User: The target is an Fe2OG dioxygenase domain-containing protein from an unclassified Nitrospira: MGPCERKLFLDIFYFCFFLELVESFPNIRQRHVNFNFYSYGAGDCLPTHDDTDEAYAANRDRPPPLRRLALATYVHSEWNTDWGGELIIYHARKDPRGNRVLDVAQCIAPEPGSLALFAVPRFHRVCRVDALAGEHKRLSIAGWFMTEHDA

The starting design is a 73-residue minibinder: MSFSFSELLAFALPFALEPLRQYKRGEISKEEYRRRIGDLIVYVRVRRIEEDGREKTRVDVQLGDRRYTYIFD

Predicted structure:
């Protein structure tokens, strides 16, 4: 097993034990995980990105941890299909001219009692919550399993 | 019914770890392991359902284009 593969395995294992010990989500912040609570209302979205942004730990004295796995799970009580807010995960490829093209790999409604887990980097977005949602909120726990830099 | 974050993650993690396990067992090459981990998408849904008048737990797992369903009490 290579160093990167070993670090990923250890970080996933650590996360499982840590989650069993911790009861508060909004303040969970560990060196190898970063999960937060998010609320999206009508009109809110998250544009396409691949989670390689290192600004997450920009105020640290050393290189920030690398994001390896992303997760999202949903904690609202119900969600109507007309309210939008889908997670779209893309597959990136190059066309014959060398331009990046994103194909939809999976479109995931924010169904209560569901969880998505995918590798980083991976292009994805949160579709806009439709005005039809009214005062309903798309409530999620989302974040990353991370490893330290190799060497 | 809702499952806790830890319970949902416990359903997903074995599928996320499977490429690593296959590599450690010598079943796939290092290159194939890197490809599979880079392509990883796991989506888990857990619901309570009623079947034949009995309440049951249904777990649906999507791993890429493959889909698995488990039903248990």
């Amino acid at each position: 097993m290579g160093p990167c593969e070993r670090k990923l395995f250890l970080d996933i294992f650590y996360f499982c034990f840590f989650l069993e010990l911790v009861e508060s989500f909004p303040n969970i912040r560990q060196r190898h995980v970063n999960f937060n609570f998010y609320s999206y209302g009508a009109g809110d979205c998250l544009p396409t990105h691949d989670d390689t942004d290192e600004a997450y730990a920009a105020n640290r004295d050393r290189p920030p941890p690398l994001r390896r796995l992303a997760l999202a799970t949903y904690v609202h009580s119900e969600w109507n299909t007309d309210w939008g807010g889908e997670l779209i995960i893309y597959h990136a490829r190059k066309d014959p001219r060398g331009n990046r093209v994103l194909d939809v790999a999976q479109c995931i409604a924010p169904e209560p009692g569901s969880l998505a887990l995918f590798a980083v980097p991976r292009f994805h977005r949160v579709c806009r919550v439709d005005a039809l949602a009214g005062e309903h909120k798309r409530l999620s726990i989302a974040g990353w399993f991370m490893t330290e830099h190799d060497a | 019914m809702s499952f806790s974050f830890s319970e949902l993650l416990a359903f997903a993690l074995p599928f996320a770890l499977e490429p690593l396990r296959q590599y450690k067992r010598g079943e796939i090459s290092k290159e194939e392991y890197r490809r599979r981990i880079g392509d990883l998408i796991v989506y888990v849904r857990v619901r309570r359902i009623e079947e034949d008048g009995r309440e049951k737990t249904r777990v649906d797992v999507q791993l890429g284009d493959r889909r698995y369903t488990y039903i248990f009490d």

Where do they meet?

Expert: The binder's first strand pairs with a target strand: binder Leu40, Val42, Val44 and Val46 form backbone hydrogen bonds with target Ala119, Leu117, Leu115 and Gly113, respectively. Alongside, the binder's first helix covers a hydrophobic patch including target Leu71, Leu115 and Phe145. All structures and binding outcomes here are computed predictions, not measurements.

Each candidate carries swaps in the binder and is compared with the template, the best design so far.

User: Leu8 rests against target Gly113 and Leu115. What does Leu8→Met do?

Expert: Predicted affinity holds steady, so the template stays. Methionine keeps both contacts and adds target Ser114, apparently an adequate hydrophobic substitute.

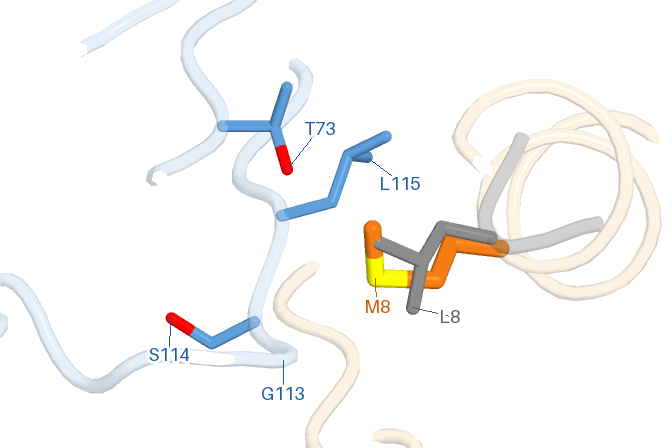
Leu8→Met near target Gly113, Ser114 and Leu115, with the old side chain gray, the new one orange and target residues blue. Dashes in these pictures mark polar contacts in a single prediction; the text follows the consensus of the predictions, so the two can differ.

User: And Lys24→Ile + Leu40→Ile + Val42→Tyr? Lys24 has no stable contact, while the other two pair with the target strand.

Expert: This candidate is predicted to bind far more weakly. It cannot be placed reliably on the target, so no contacts explain the loss and no single swap can be blamed.

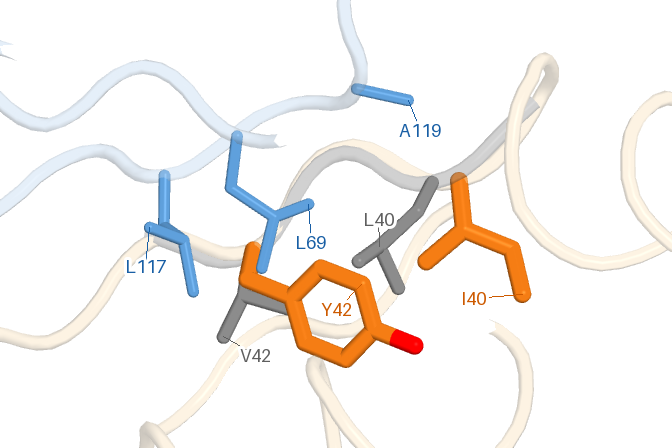
Val42→Tyr and Leu40→Ile with target Leu69, Leu117 and Ala119.

User: What about Leu13→Trp + Tyr43→Leu + Val44→Ser? Leu13 grazes target Leu117, Tyr43 covers target Ile108, Ser114 and Ala116, and Val44 pairs with target Leu115.

Expert: The modelled interface deteriorates sharply. Trp13 reaches target Phe17, Leu21 and Leu69, among others, Leu43 loses target Ser114, and Ser44 keeps its backbone bond. Serine's polarity or tryptophan's bulk may disturb the hydrophobic packing, but neither is isolated.

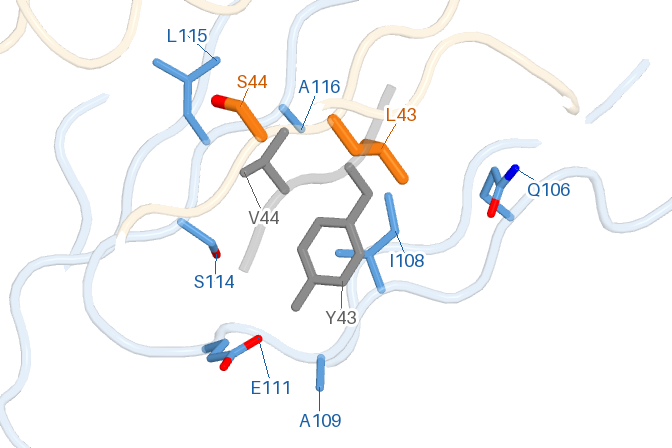
Tyr43→Leu and Val44→Ser with target Ile108, Ser114, Leu115 and Ala116.

User: How does Leu9→Val + Leu13→Phe + Arg47→Trp fare? Leu9 contacts target Leu115 and Phe145; Leu13 and Arg47 skim target Leu117 and Glu111, respectively.

Expert: The predicted effect is neutral. Val9 makes only light contact and Trp47 nothing lasting, while Phe13 meets target Phe17, Leu21 and Phe145, perhaps replacing the lost packing.

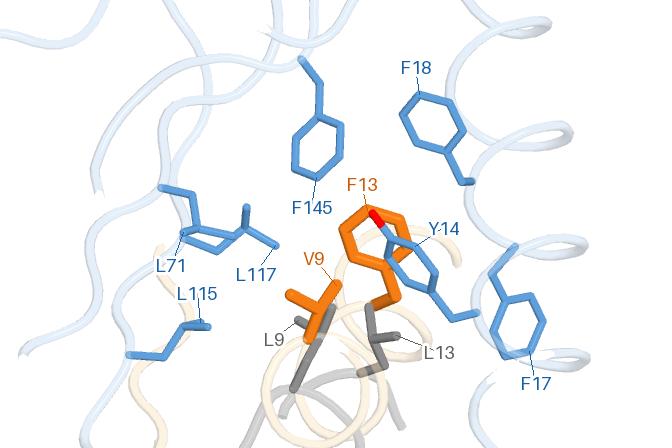
Leu13→Phe and Leu9→Val with target Phe17, Leu71, Leu115 and Phe145.

User: What happens with Leu13→Glu + Val42→Ile + Arg45→Lys? Leu13 and Val42 sit by target Leu117, and Arg45 forms a salt bridge with target Glu111.

Expert: Predicted affinity falls steeply. Lys45 keeps the bridge and Ile42 adds packing against target Phe17 and Leu117, but the binder shifts and its Phe5 loses target Leu71, Thr73 and Leu115. Glu13, a charge beside a hydrophobic surface, finds no partner and is one possible cause.

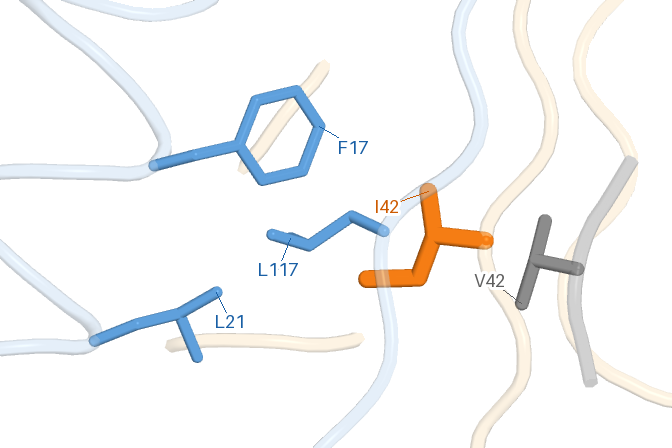
Val42→Ile with target Phe17, Leu21 and Leu117.

User: Leu20, in the first helix, has no lasting contact. Does Leu20→Val matter?

Expert: Predicted binding is essentially unchanged. Valine only brushes target Glu20 and Ser24, suggesting a peripheral position.

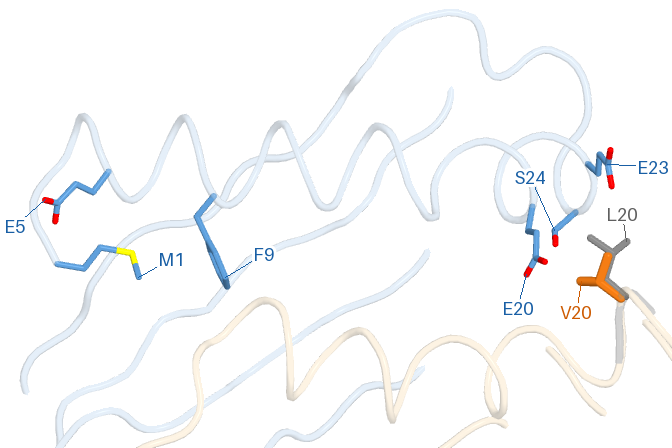
Leu20→Val near target Glu20, Glu23 and Ser24.

User: Leu40, just before the strand, bonds to target Ala119 through its backbone. What about Leu40→Trp?

Expert: It is predicted to weaken binding greatly. Tryptophan lies against target Leu69 and Leu117, but the backbone bond disappears, and binder Leu9 loses target Phe145. The large ring probably disrupts this end of the strand pairing.

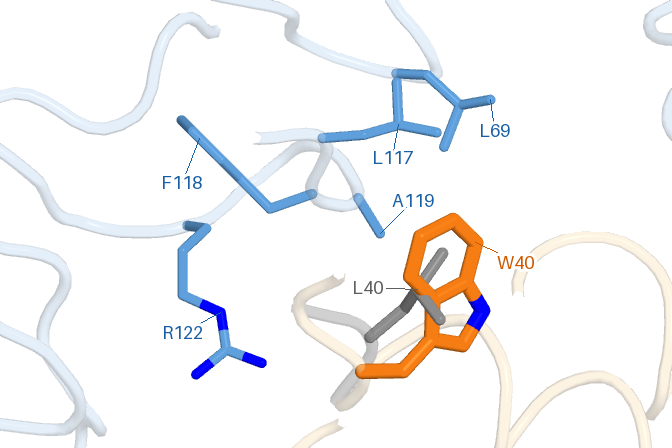
Leu40→Trp with target Leu69, Leu117 and Ala119.

User: And Ala16→Lys + Tyr23→Gln + Val42→Leu? Ala16 grazes target Leu117, Tyr23 has no stable contact, and Val42 pairs with target Leu117.

Expert: The predicted effect is strongly negative. Leu42 keeps its bond and adds packing, but Lys16 and Gln23 find no partners, the binder moves, and its Leu40 loses the bond to target Ala119. Lysine may suit this hydrophobic spot poorly, though the swaps cannot be separated.

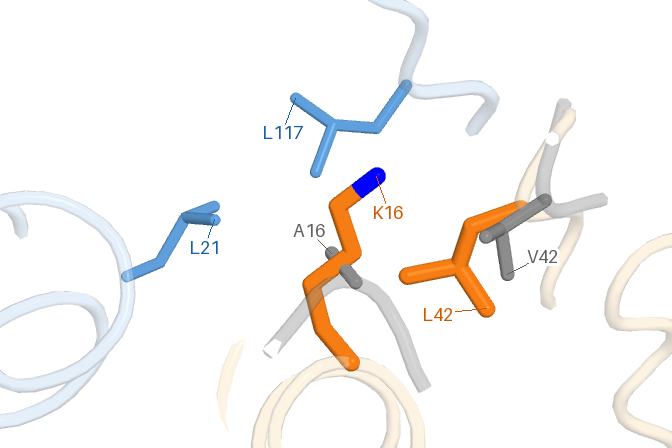
Val42→Leu and Ala16→Lys with target Leu21 and Leu117.

User: Arg45 has that salt bridge with target Glu111. What does Arg45→Met do?

Expert: Predicted affinity stays level. Methionine lies along target Glu111 and Ser114 without the bridge, so the charge pair seems dispensable, perhaps because water competes for it.

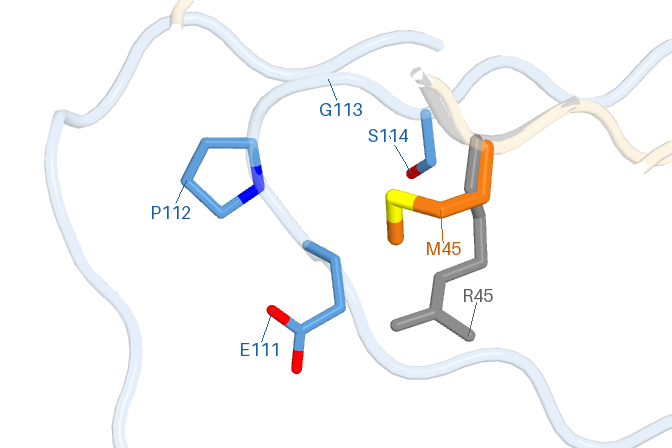
Arg45→Met beside target Glu111 and Ser114.

User: How about Leu8→Ile, where leucine meets target Gly113 and Leu115?

Expert: The modelled interface is about as good as before. Isoleucine keeps both contacts, although binder Leu9 loses target Phe145. Position 8 seems to accept several medium-sized hydrophobic shapes.

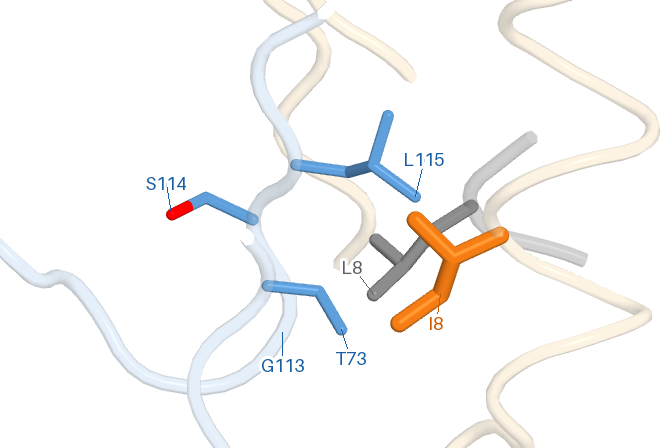
Leu8→Ile beside target Gly113 and Leu115.

User: Ser2, at the start of the chain, makes no steady contact. What comes of Ser2→Ile?

Expert: It is predicted to strengthen binding, and this candidate becomes the template. Ile2 has no stable contact either. Elsewhere, binder Ala16, Gly38 and Ile41 gain contacts with target Leu69, Arg122 and Gln106, respectively, while binder Val46 and Gln62 lose hydrogen bonds. The contacts offer no clear explanation.

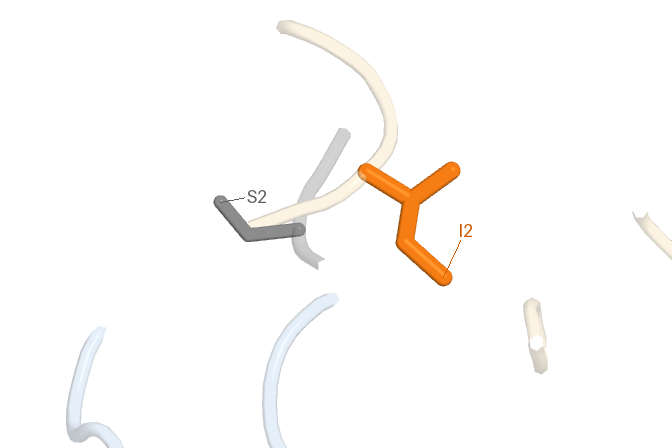
Ser2→Ile, with no target residue close enough to be drawn.

User: Leu9 now leans on target Phe145. What about Leu9→Thr?

Expert: Predicted affinity hardly moves, so Leu9 stays. Threonine touches target Leu71 and Phe145, its methyl group plausibly preserving enough hydrophobic contact.

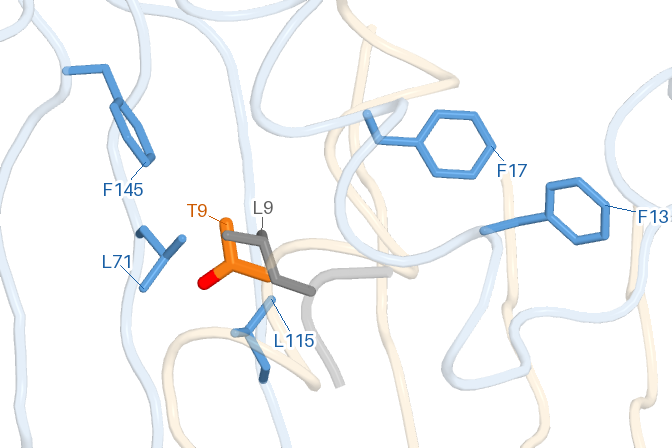
Leu9→Thr with target Leu71, Leu115 and Phe145.

User: Lys24 lightly touches target Ser24. How does Lys24→Glu fare?

Expert: This candidate is predicted to bind more weakly. The binder shifts, and glutamate has no steady partner. Repulsion from target Glu20 and Glu23 on the nearby helix is a possible reason.

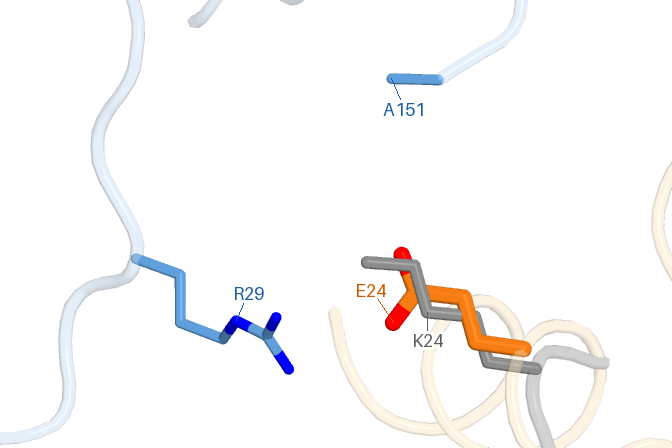
Lys24→Glu, with the old binder laid onto the new pose, near target Arg29 and Ala151.

User: Ala12 sits against target Leu117. What does Ala12→Leu do?

Expert: The modelled interface deteriorates badly. Leu12 makes no stable contact, the binder is displaced, and its Leu8 and Leu9 lose target Leu115 and Phe145, respectively. There is probably room for only a small side chain here.

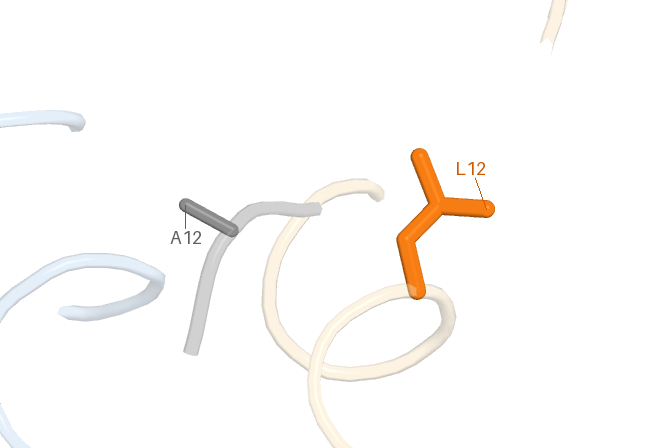
Ala12→Leu, with the old binder laid onto the new pose and no target residue close enough to be drawn.

User: And Ser6→Arg + Ile37→Phe + Tyr43→Leu? Ser6 has no lasting contact, Ile37 in the second helix grazes target Ala119, and Tyr43 contacts target Ile108 and Ser114.

Expert: Predicted affinity rises, and all three swaps join Ile2 in the template. Phe37 nestles against target Phe25, Leu69 and Ala119, Leu43 keeps target Ile108, and Arg6 has no steady partner. The added aromatic packing is a plausible reason, but no swap is isolated. Leu43's presence here suggests it was not the main problem in its earlier combination.

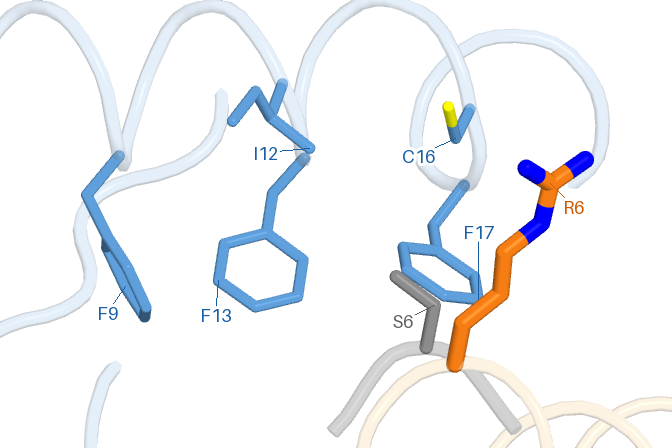
Ser6→Arg with target Phe9, Ile12 and Phe13.

User: What about Ala12→Trp + Ala16→Phe + Ile41→Leu? Both alanines skim target Leu117, while Ile41 contacts target Ile89, Gln106 and Arg122.

Expert: Together they are predicted to weaken binding severely. Trp12 meets target Phe13 and Phe16 meets target Phe17 and Leu117, but Leu41 makes only glancing contacts, and the binder shifts, pulling its Phe5 off its patch. Bulk may dislodge the helix, as with Ala12→Leu, though any of the swaps could contribute.

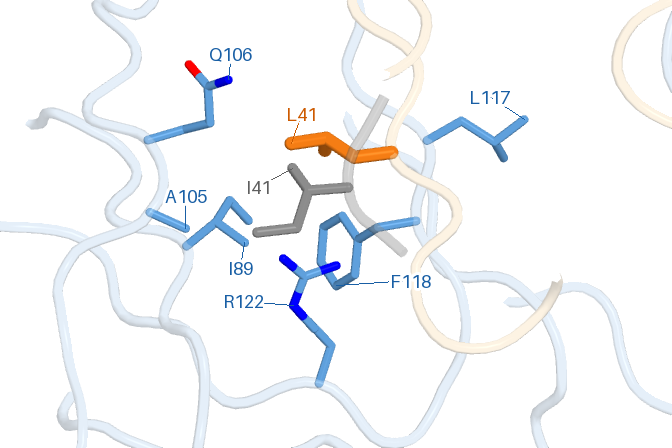
Ile41→Leu with target Ile89, Gln106 and Arg122.

User: Lys24 now hydrogen-bonds to the backbone of target Glu23. What does Lys24→Arg do?

Expert: The predicted effect is negligible, so Lys24 stays. Arginine forms a salt bridge with target Glu23, and either positive side chain seems to suit this acidic edge.

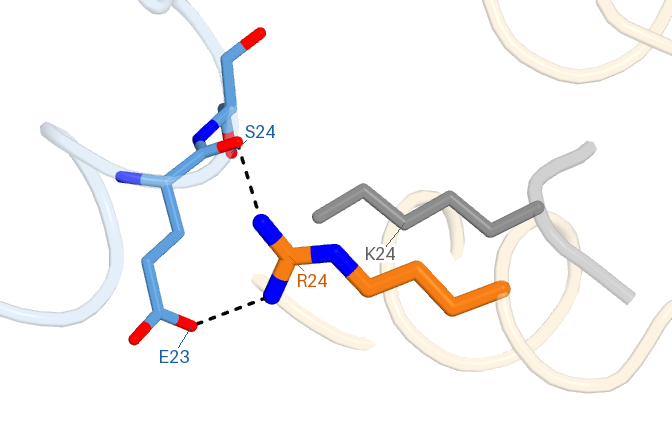
Lys24→Arg beside target Glu23 and Ser24.

User: Which design comes out best overall?

Expert: The one carrying Ser2→Ile + Ser6→Arg + Ile37→Phe + Tyr43→Leu, which is predicted to bind more tightly than the start and has a confidently modelled interface: MIFSFRELLAFALPFALEPLRQYKRGEISKEEYRRRFGDLIVLVRVRRIEEDGREKTRVDVQLGDRRYTYIFD

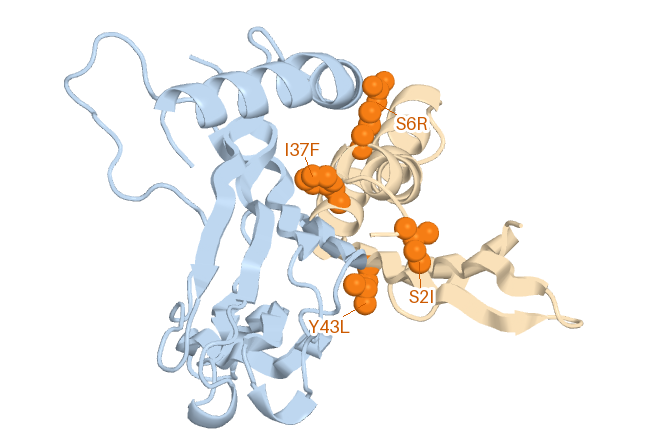
The final complex, with the target pale blue, the binder pale orange and side chains that differ from the start as orange spheres.

User: What does this target want from a binder?

Expert: The predictions favor backbone pairing from binder Leu40, Val42 and Val44 to target Ala119, Leu117 and Leu115. Hydrophobic side chains flank it: binder Phe5, Leu8 and Leu9 over the patch around target Leu71, Leu115 and Phe145, Ile41 against target Ile89, and Leu43 against target Ile108. Phe37 by target Phe25 and Leu69 looks useful, though its evidence comes from a combination.

On the binder, position 12 appears to need a small residue, and 24 prefers a positive charge to a negative one. Positions 8, 9, 20 and 45 tolerate the modest changes tried. The predictions argue against bulk at 12 or 40 and, less certainly, against charges at 13 or 16 and serine at 44. Added contacts seem to help only while the strand stays paired and the first helix stays seated.